# Editing a minibinder against an Xre-like antitoxin protein

The target is the antitoxin Xre-like helix-turn-helix domain-containing protein from Holophagaceae.

Target sequence: MSRSPNTALPVQDDPSALAFRTFLAVAERWGLPVKERLALLGIAKSTYTVWLKRLETGDLRDVDGDKVDRMAYVLGIYELSGSVFPDGVAWTTRANQAPVFRGRRPLDRMLDGRMEDLIETLGYLKTASMGLL

Starting binder: MTEDEAIRAFSRAFFDLMEGRPPPREGVRATIRNFLEFLGLDSEERVDAVLERFERRARRRRQ

The predicted pose of the binder on its target:
């Protein structure tokens, strides 16, 4: 127990709760205000507040529906951009002239709020990872 | 293991799970253990519980 004595509080062990913790860390690294986090997740602020509380109390589990899919794509985008580019955060937050981004930041397309926007952003990264751009 | 390495390893594992391509079980187990250790919450019972739920989600995604 060399790092932390915080085992006295319940912590959610569910994979979707761990995904939400990871999303929060990624959001910090992208510098996202709450409004943008809501757009990526497709949820209301009240829902986000409930998730934060349940994460802290260990009660967040079985995050449902398309919200889990959105988190998965956001996390996949974070991981893949860092694998493909020397600075994945810089890539995500710089204007990009590729047709899929139309001169906006890849983050701007992600913030447009449709699942298709996340899928297309990830698709670009998959193509780049294969050296086909 | 750095914080970024833990975040990226979990992110990759969770994304692959939700795409219906769960990583090999032992790799997922190691990723979960490392992530829980980073959070200060590591015990083999917790690792086992998370792994079981991860595998349950993987089974649902294939169906």

All structures here are modelled, and the effects on binding are predicted from them rather than measured.

## Glu3Met and Arg46Asn

What happens when the binder gives up Glu3, which forms a salt bridge from helix 1 to target Arg29, and Arg46, which grazes target Val11 and Asp13 from helix 3?

The pair is predicted to be harmful. Met3 finds no steady partner and Asn46 only brushes target Leu9 and Pro10, so lost charge attraction may be responsible. The parent sequence stays, since only predicted gains are carried forward.

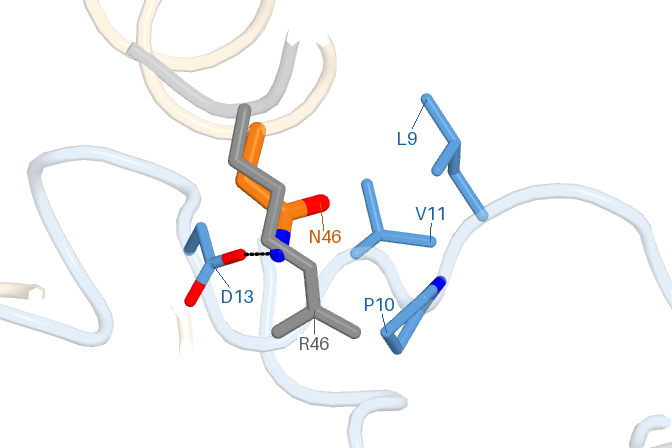
Arg46Asn near target Leu9, Pro10, Val11 and Asp13, with the old side chain gray, the new one orange and target residues blue. Throughout, dashed lines are the polar contacts of just the one model drawn; the text counts only contacts that most of the models share.

## Glu3Gln and Arg46Gln

Can glutamine serve at the same positions, facing target Arg29 and Asp13?

This design is also a predicted loss. Gln3 hydrogen-bonds to target Arg29, while Gln46 makes no lasting contact. Polarity alone seems insufficient at one or both sites.

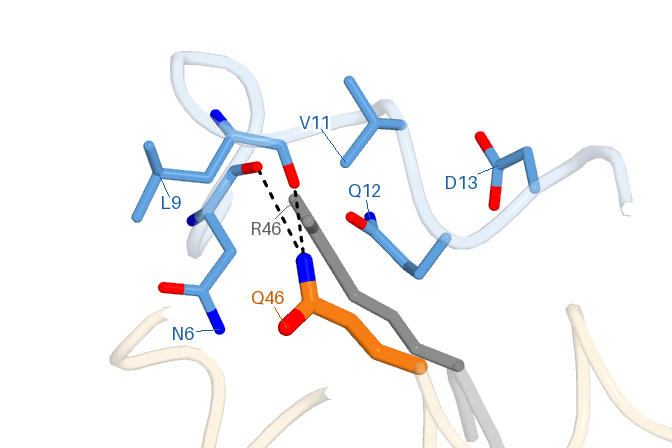
Arg46Gln near target Val11, Gln12 and Asp13.

## Arg12Glu and Phe14Trp

On binder helix 1, Arg12 pairs with target Glu79, and Phe14 nestles among target Pro15, Ser16, Ala19, Val68 and Ala72. What if both change?

The predicted loss is large, and the binder cannot be placed reliably. Repulsion from Glu79 and crowding by tryptophan are both plausible causes.

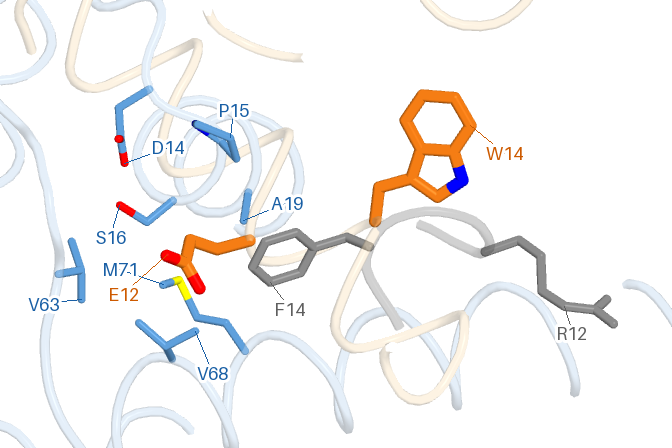
Phe14Trp and Arg12Glu, overlaid on the parent's pose, with target Pro15, Ala19 and Val68.

## Asp4Tyr and Arg12His

How do rings fare in place of helix 1's Asp4, which bonds to target Arg29 and Tyr78, and Arg12, the partner of target Glu79?

They are predicted to be very harmful. Tyr4 and His12 still rest against Arg29 and Glu79, but both salt bridges and the hydrogen bond to Tyr78 vanish, suggesting that this patch needs complementary charges.

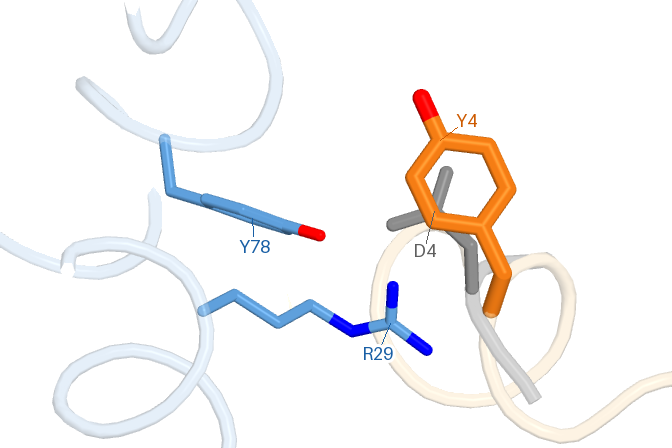
Asp4Tyr beside target Arg29 and Tyr78.

## Arg8Ala and Leu36Val

Binder Arg8, on helix 1, engages target Tyr78, Glu79 and Ser83, while Leu36, on helix 2, touches target Leu18. What does shortening both do?

It brings a large predicted loss. Ala8 hardly reaches the target and Val36 loses its contact. Arginine's missing polar network is a likely cause, though the edits are not separated.

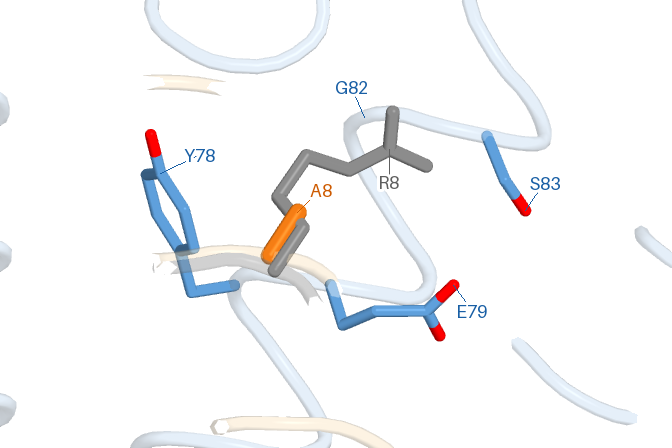
Arg8Ala opposite target Tyr78, Glu79 and Ser83.

## Phe15Val and Met18Ala

What about trimming helix 1's Phe15, which lies against target Ala72, Tyr73, Gly76, Leu122 and Lys126, and Met18, which covers target Val68 and Ala72?

This is predicted to be strongly harmful. Val15 keeps only Ala72, which Ala18 merely skims. Small target residues such as alanine and glycine probably leave space that bulky side chains must fill.

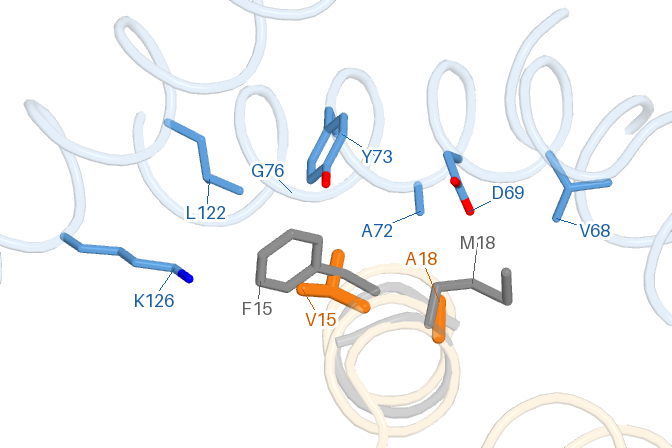
Phe15Val and Met18Ala with target Val68, Ala72, Tyr73 and Leu122.

## Phe14Met and Arg57Ile

Can methionine replace binder Phe14 between target Pro15 and Ala72, while isoleucine replaces helix 3's Arg57, bonded to target Ser16 and Asp62?

A large loss is predicted. Met14 settles against target Leu18, Ala19 and Leu75, and Ile57 trades its polar bonds for contact with target Pro15. A flexible chain may fill the ring's space poorly.

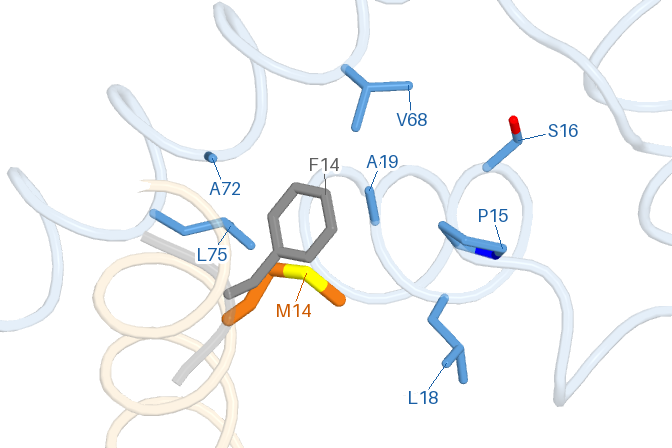
Phe14Met among target Leu18, Ala19, Ala72 and Leu75.

## Met18Glu and Glu19Phe

Late in binder helix 1, Met18 touches target Val68 and Ala72, and Glu19 hydrogen-bonds to target Tyr73. What if the nonpolar and acidic positions trade roles?

The exchange is predicted to be harmless, but is not kept. Glu18 retains both contacts, and Phe19 lies against target Asp69, Ala72 and Tyr73. That extra packing may offset repulsion between Glu18 and Asp69.

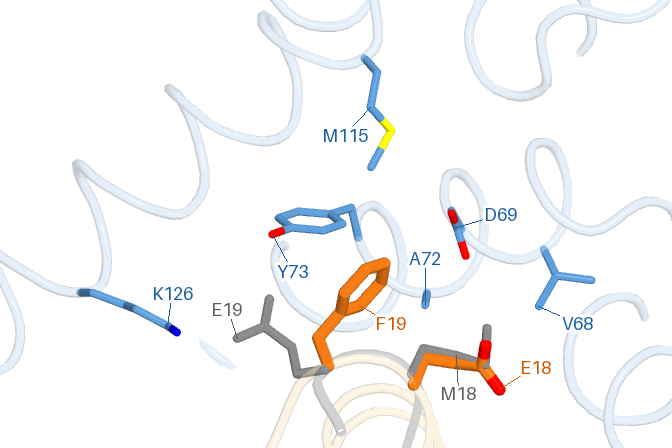
Met18Glu and Glu19Phe facing target Val68, Asp69, Ala72 and Tyr73.

## Phe10Val and Gly40Leu

What comes of editing helix 1's Phe10, seated on target Leu18, Ala19 and Thr22, together with Gly40, a binder loop residue without a steady contact?

The result is a large predicted loss, with no dependable placement of the binder. Valine may underfill the patch, or leucine may strain a loop that relies on glycine's flexibility.

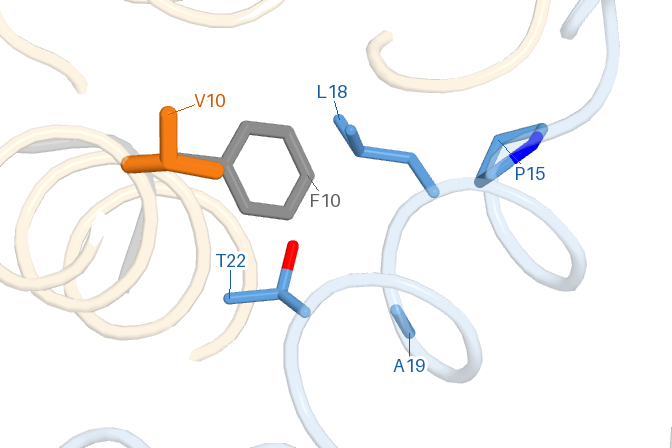
Phe10Val near target Leu18, Ala19 and Thr22.

## Arg46Glu and Arg53His

On binder helix 3, Arg46 lies near target Asp13, and Arg53 leans on target Pro15, close to the target's Arg61. How does a less positive helix fare?

It is predicted to be very harmful. His53 keeps Pro15, Glu46 has no steady partner, and binder Arg8 loses its bonds to target Glu79 and Ser83. The acidic target loop around Asp13 may disfavor the charge shift.

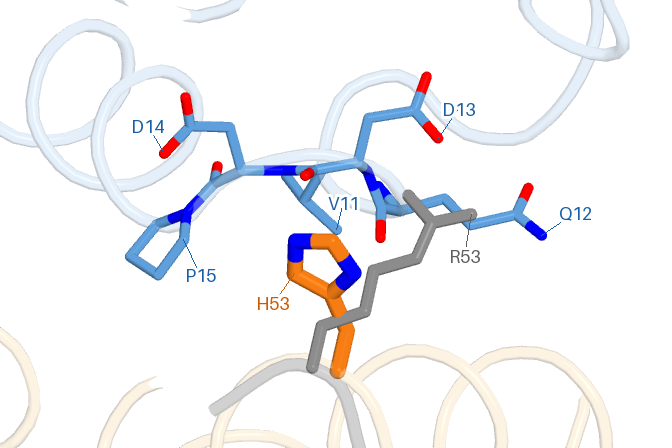
Arg53His, with the old binder overlaid on the new pose, near target Asp13, Asp14 and Pro15.

## Arg8Ile and Arg21Glu

What if isoleucine takes binder Arg8's place at target Tyr78, Glu79 and Ser83, and the binder's loop residue Arg21, near target Lys126, turns acidic?

The design shows a predicted loss. Ile8 keeps only Tyr78, and Glu21 gains no stable partner. Removing a possible repulsion apparently cannot repay the lost polar bonds.

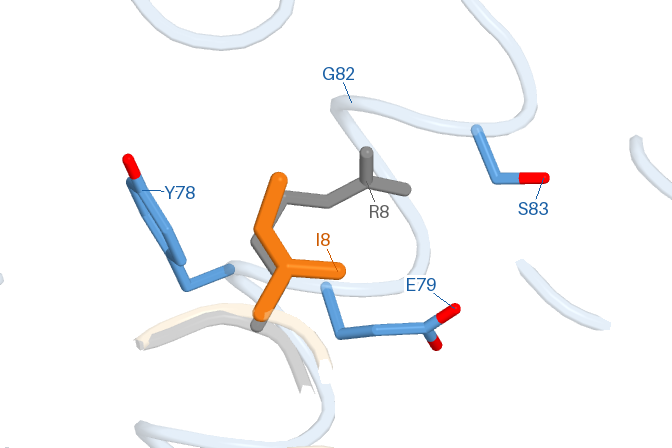
Arg8Ile beside target Tyr78, Glu79 and Ser83.

## Ile7Leu and Phe14Tyr

How do close relatives perform in place of helix 1's Ile7, against target Thr22, Ala25 and Tyr78, and Phe14, between target Pro15 and Ala72?

They are predicted to be harmful. Leu7 keeps its neighbors and adds target Arg29, while Tyr14 loses target Ser16 and Val68. Its hydroxyl may fit poorly in this largely nonpolar site.

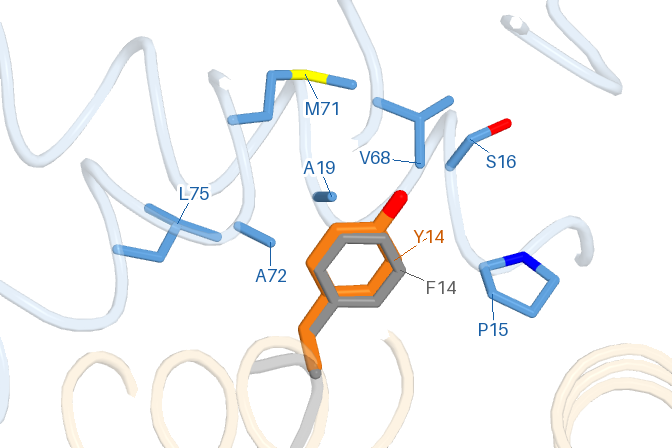
Phe14Tyr among target Pro15, Ala19, Val68 and Ala72.

## Phe54Leu and Arg57Leu

On binder helix 3, Phe54 touches target Pro15, and Arg57 bonds to target Ser16 and Asp62. What do two leucines do here?

They give a predicted gain and enter the parent sequence. Leu54 keeps Pro15, while Leu57 lightly touches it and target Val68. Binder Arg53 gains a salt bridge to target Asp13, and binder Arg61 meets target Gly65, so the benefit may come from how the helix settles.

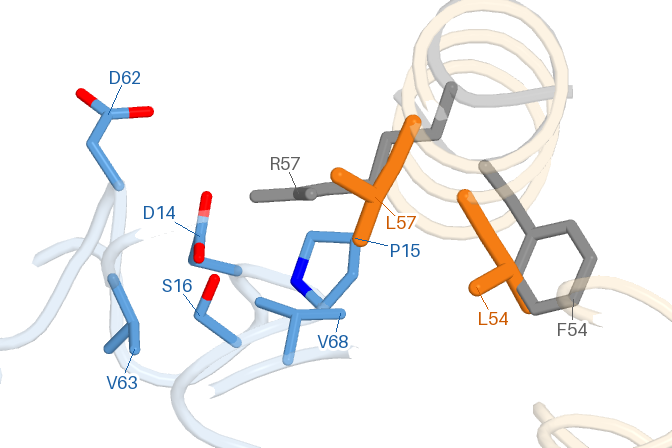
Phe54Leu and Arg57Leu near target Pro15, Ser16, Asp62 and Val68.

## Glu19Lys and Ala49Arg

Binder Glu19 now pairs with target Lys126, while helix 3's Ala49 has no steady contact. What if both become positive?

The edits are predicted to be helpful, and both join the parent sequence. Lys19 lies along target Tyr73 and forms a salt bridge with target Asp69, while Arg49 forms one with target Asp13. Either match to an acidic patch could explain the gain.

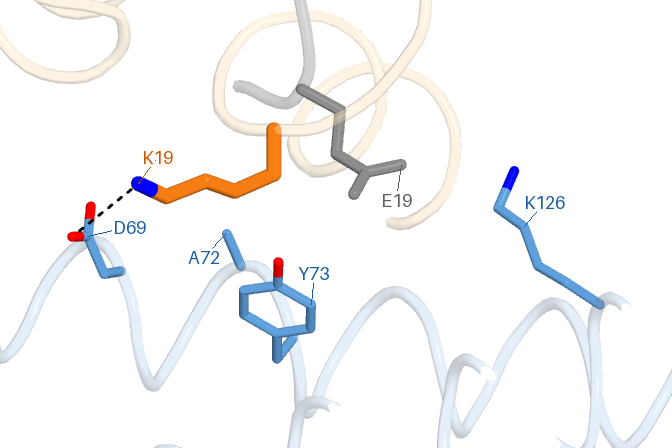
Glu19Lys with target Asp69, Tyr73 and Lys126.

## Phe10Tyr and Leu54Phe

What follows from adding a hydroxyl to binder Phe10, on target Leu18, Ala19 and Thr22, and restoring the ring at position 54, beside target Pro15?

This is predicted to be harmless, and the parent sequence stands. Tyr10 loses Thr22 but hydrogen-bonds to Pro15's backbone, and Phe54 still touches that proline. Both sites seem to accept these alternatives.

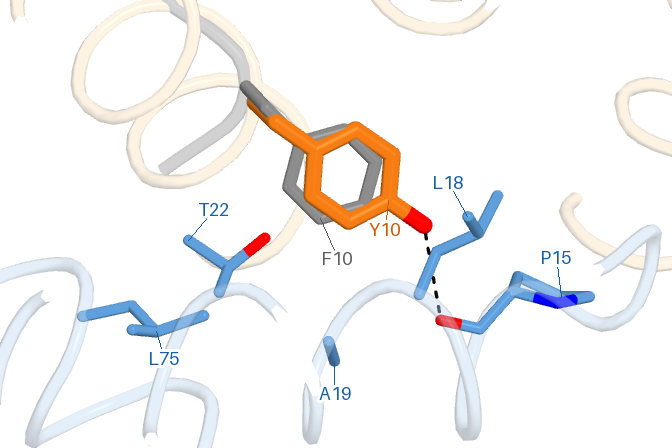
Phe10Tyr near target Pro15, Leu18, Ala19 and Thr22.

## Met18Ala and Arg53Ala

Can alanines stand in for binder Met18, on target Val68 and Ala72, and Arg53, which touches target Pro15 and pairs with target Asp13?

The predicted loss is large. Ala18 scarcely reaches its neighbors, and Ala53 keeps only Pro15. Thinner packing and the missing salt bridge may both contribute.

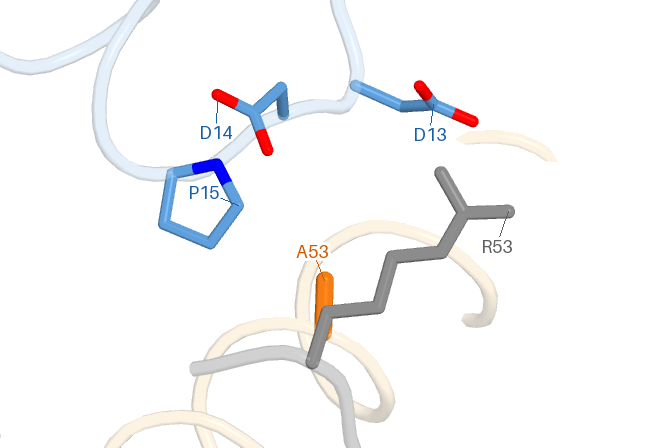
Arg53Ala beside target Asp13, Asp14 and Pro15.

## Glu3Tyr and Arg46Lys

Binder Glu3 pairs with target Arg29, and Arg46 now touches target Val11 and pairs with target Asp13. How do tyrosine and lysine compare?

They are predicted to be harmless, though not adopted. Neither holds a steady contact, so the contacts do not explain the result. Lysine may preserve a longer-range attraction to the acidic loop.

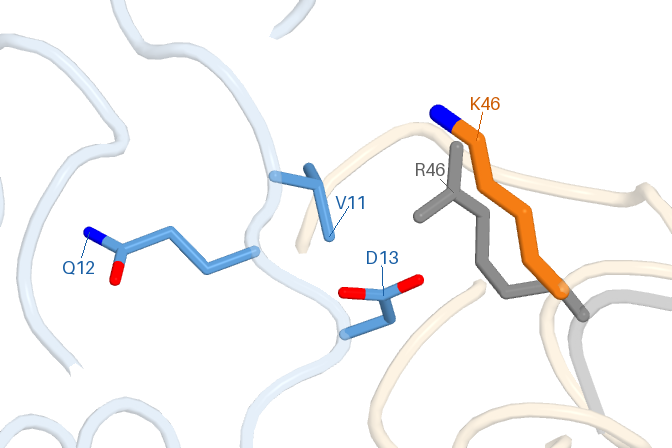
Arg46Lys near target Val11, Gln12 and Asp13.

## Arg46Asn and Arg61Tyr

What if helix 3 gives up Arg46, at target Val11 and Asp13, and Arg61, which meets target Gly65 and Val68 and pairs with target Asp69?

A loss is predicted. Asn46 falls out of contact, while Tyr61 keeps its packing but offers Asp69 a hydrogen bond instead of a salt bridge. Reduced positive charge is a likely reason.

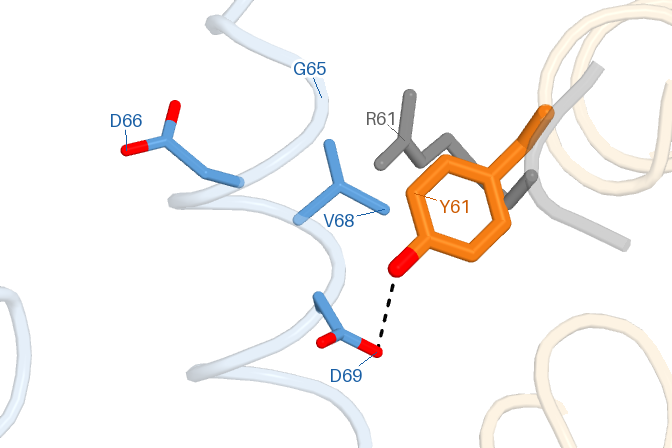
Arg61Tyr against target Gly65, Val68 and Asp69.

## Phe10Glu and Phe38Val

How does the binder respond to replacing Phe10, on target Leu18, Ala19 and Thr22, and helix 2's Phe38, which grazes target Arg3?

The edits are predicted to be very harmful, leaving no trustworthy bound arrangement. Burying a charge on that mostly nonpolar patch is probably costly, though Val38 may share the blame.

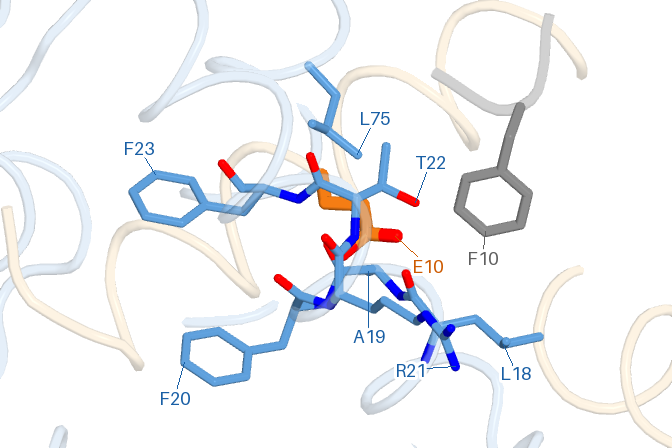
Phe10Glu, overlaid on the parent's pose, near target Leu18, Ala19 and Thr22.

## What does this target want from a binder?

The best design carries Glu19Lys, Ala49Arg, Phe54Leu and Arg57Leu, together a large predicted gain over the start.

Final binder: MTEDEAIRAFSRAFFDLMKGRPPPREGVRATIRNFLEFLGLDSEERVDRVLERLERLARRRRQ

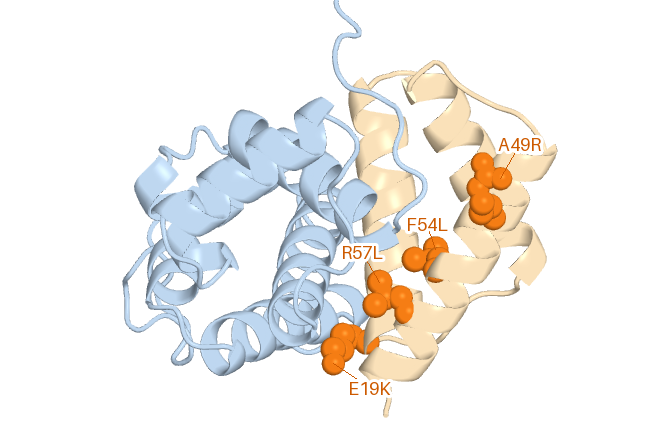
The final complex, with the target pale blue, the binder pale orange and the changed side chains as orange spheres.

Because the edits come in pairs, each position's preference is an inference. The predictions favor a bulky, nonpolar center on binder helix 1: phenylalanine or tyrosine at 10, phenylalanine at 14 and 15, and a long side chain at 18, together covering the target around Ala19 and Ala72.

Around that center, they favor complementary charges. Binder Asp4 meets target Arg29, binder Arg8 and Arg12 meet target Glu79, and binder Lys19 and Arg61 meet target Asp69. Positive side chains at 46, 49 and 53 suit the target's Asp13 loop, with leucines fitting at 54 and 57.

The predictions argue against shrinking the central side chains, replacing binder Phe14, placing an acid at 10 or 12, and stripping positive charge from positions that face target Asp13, Asp69 or Glu79.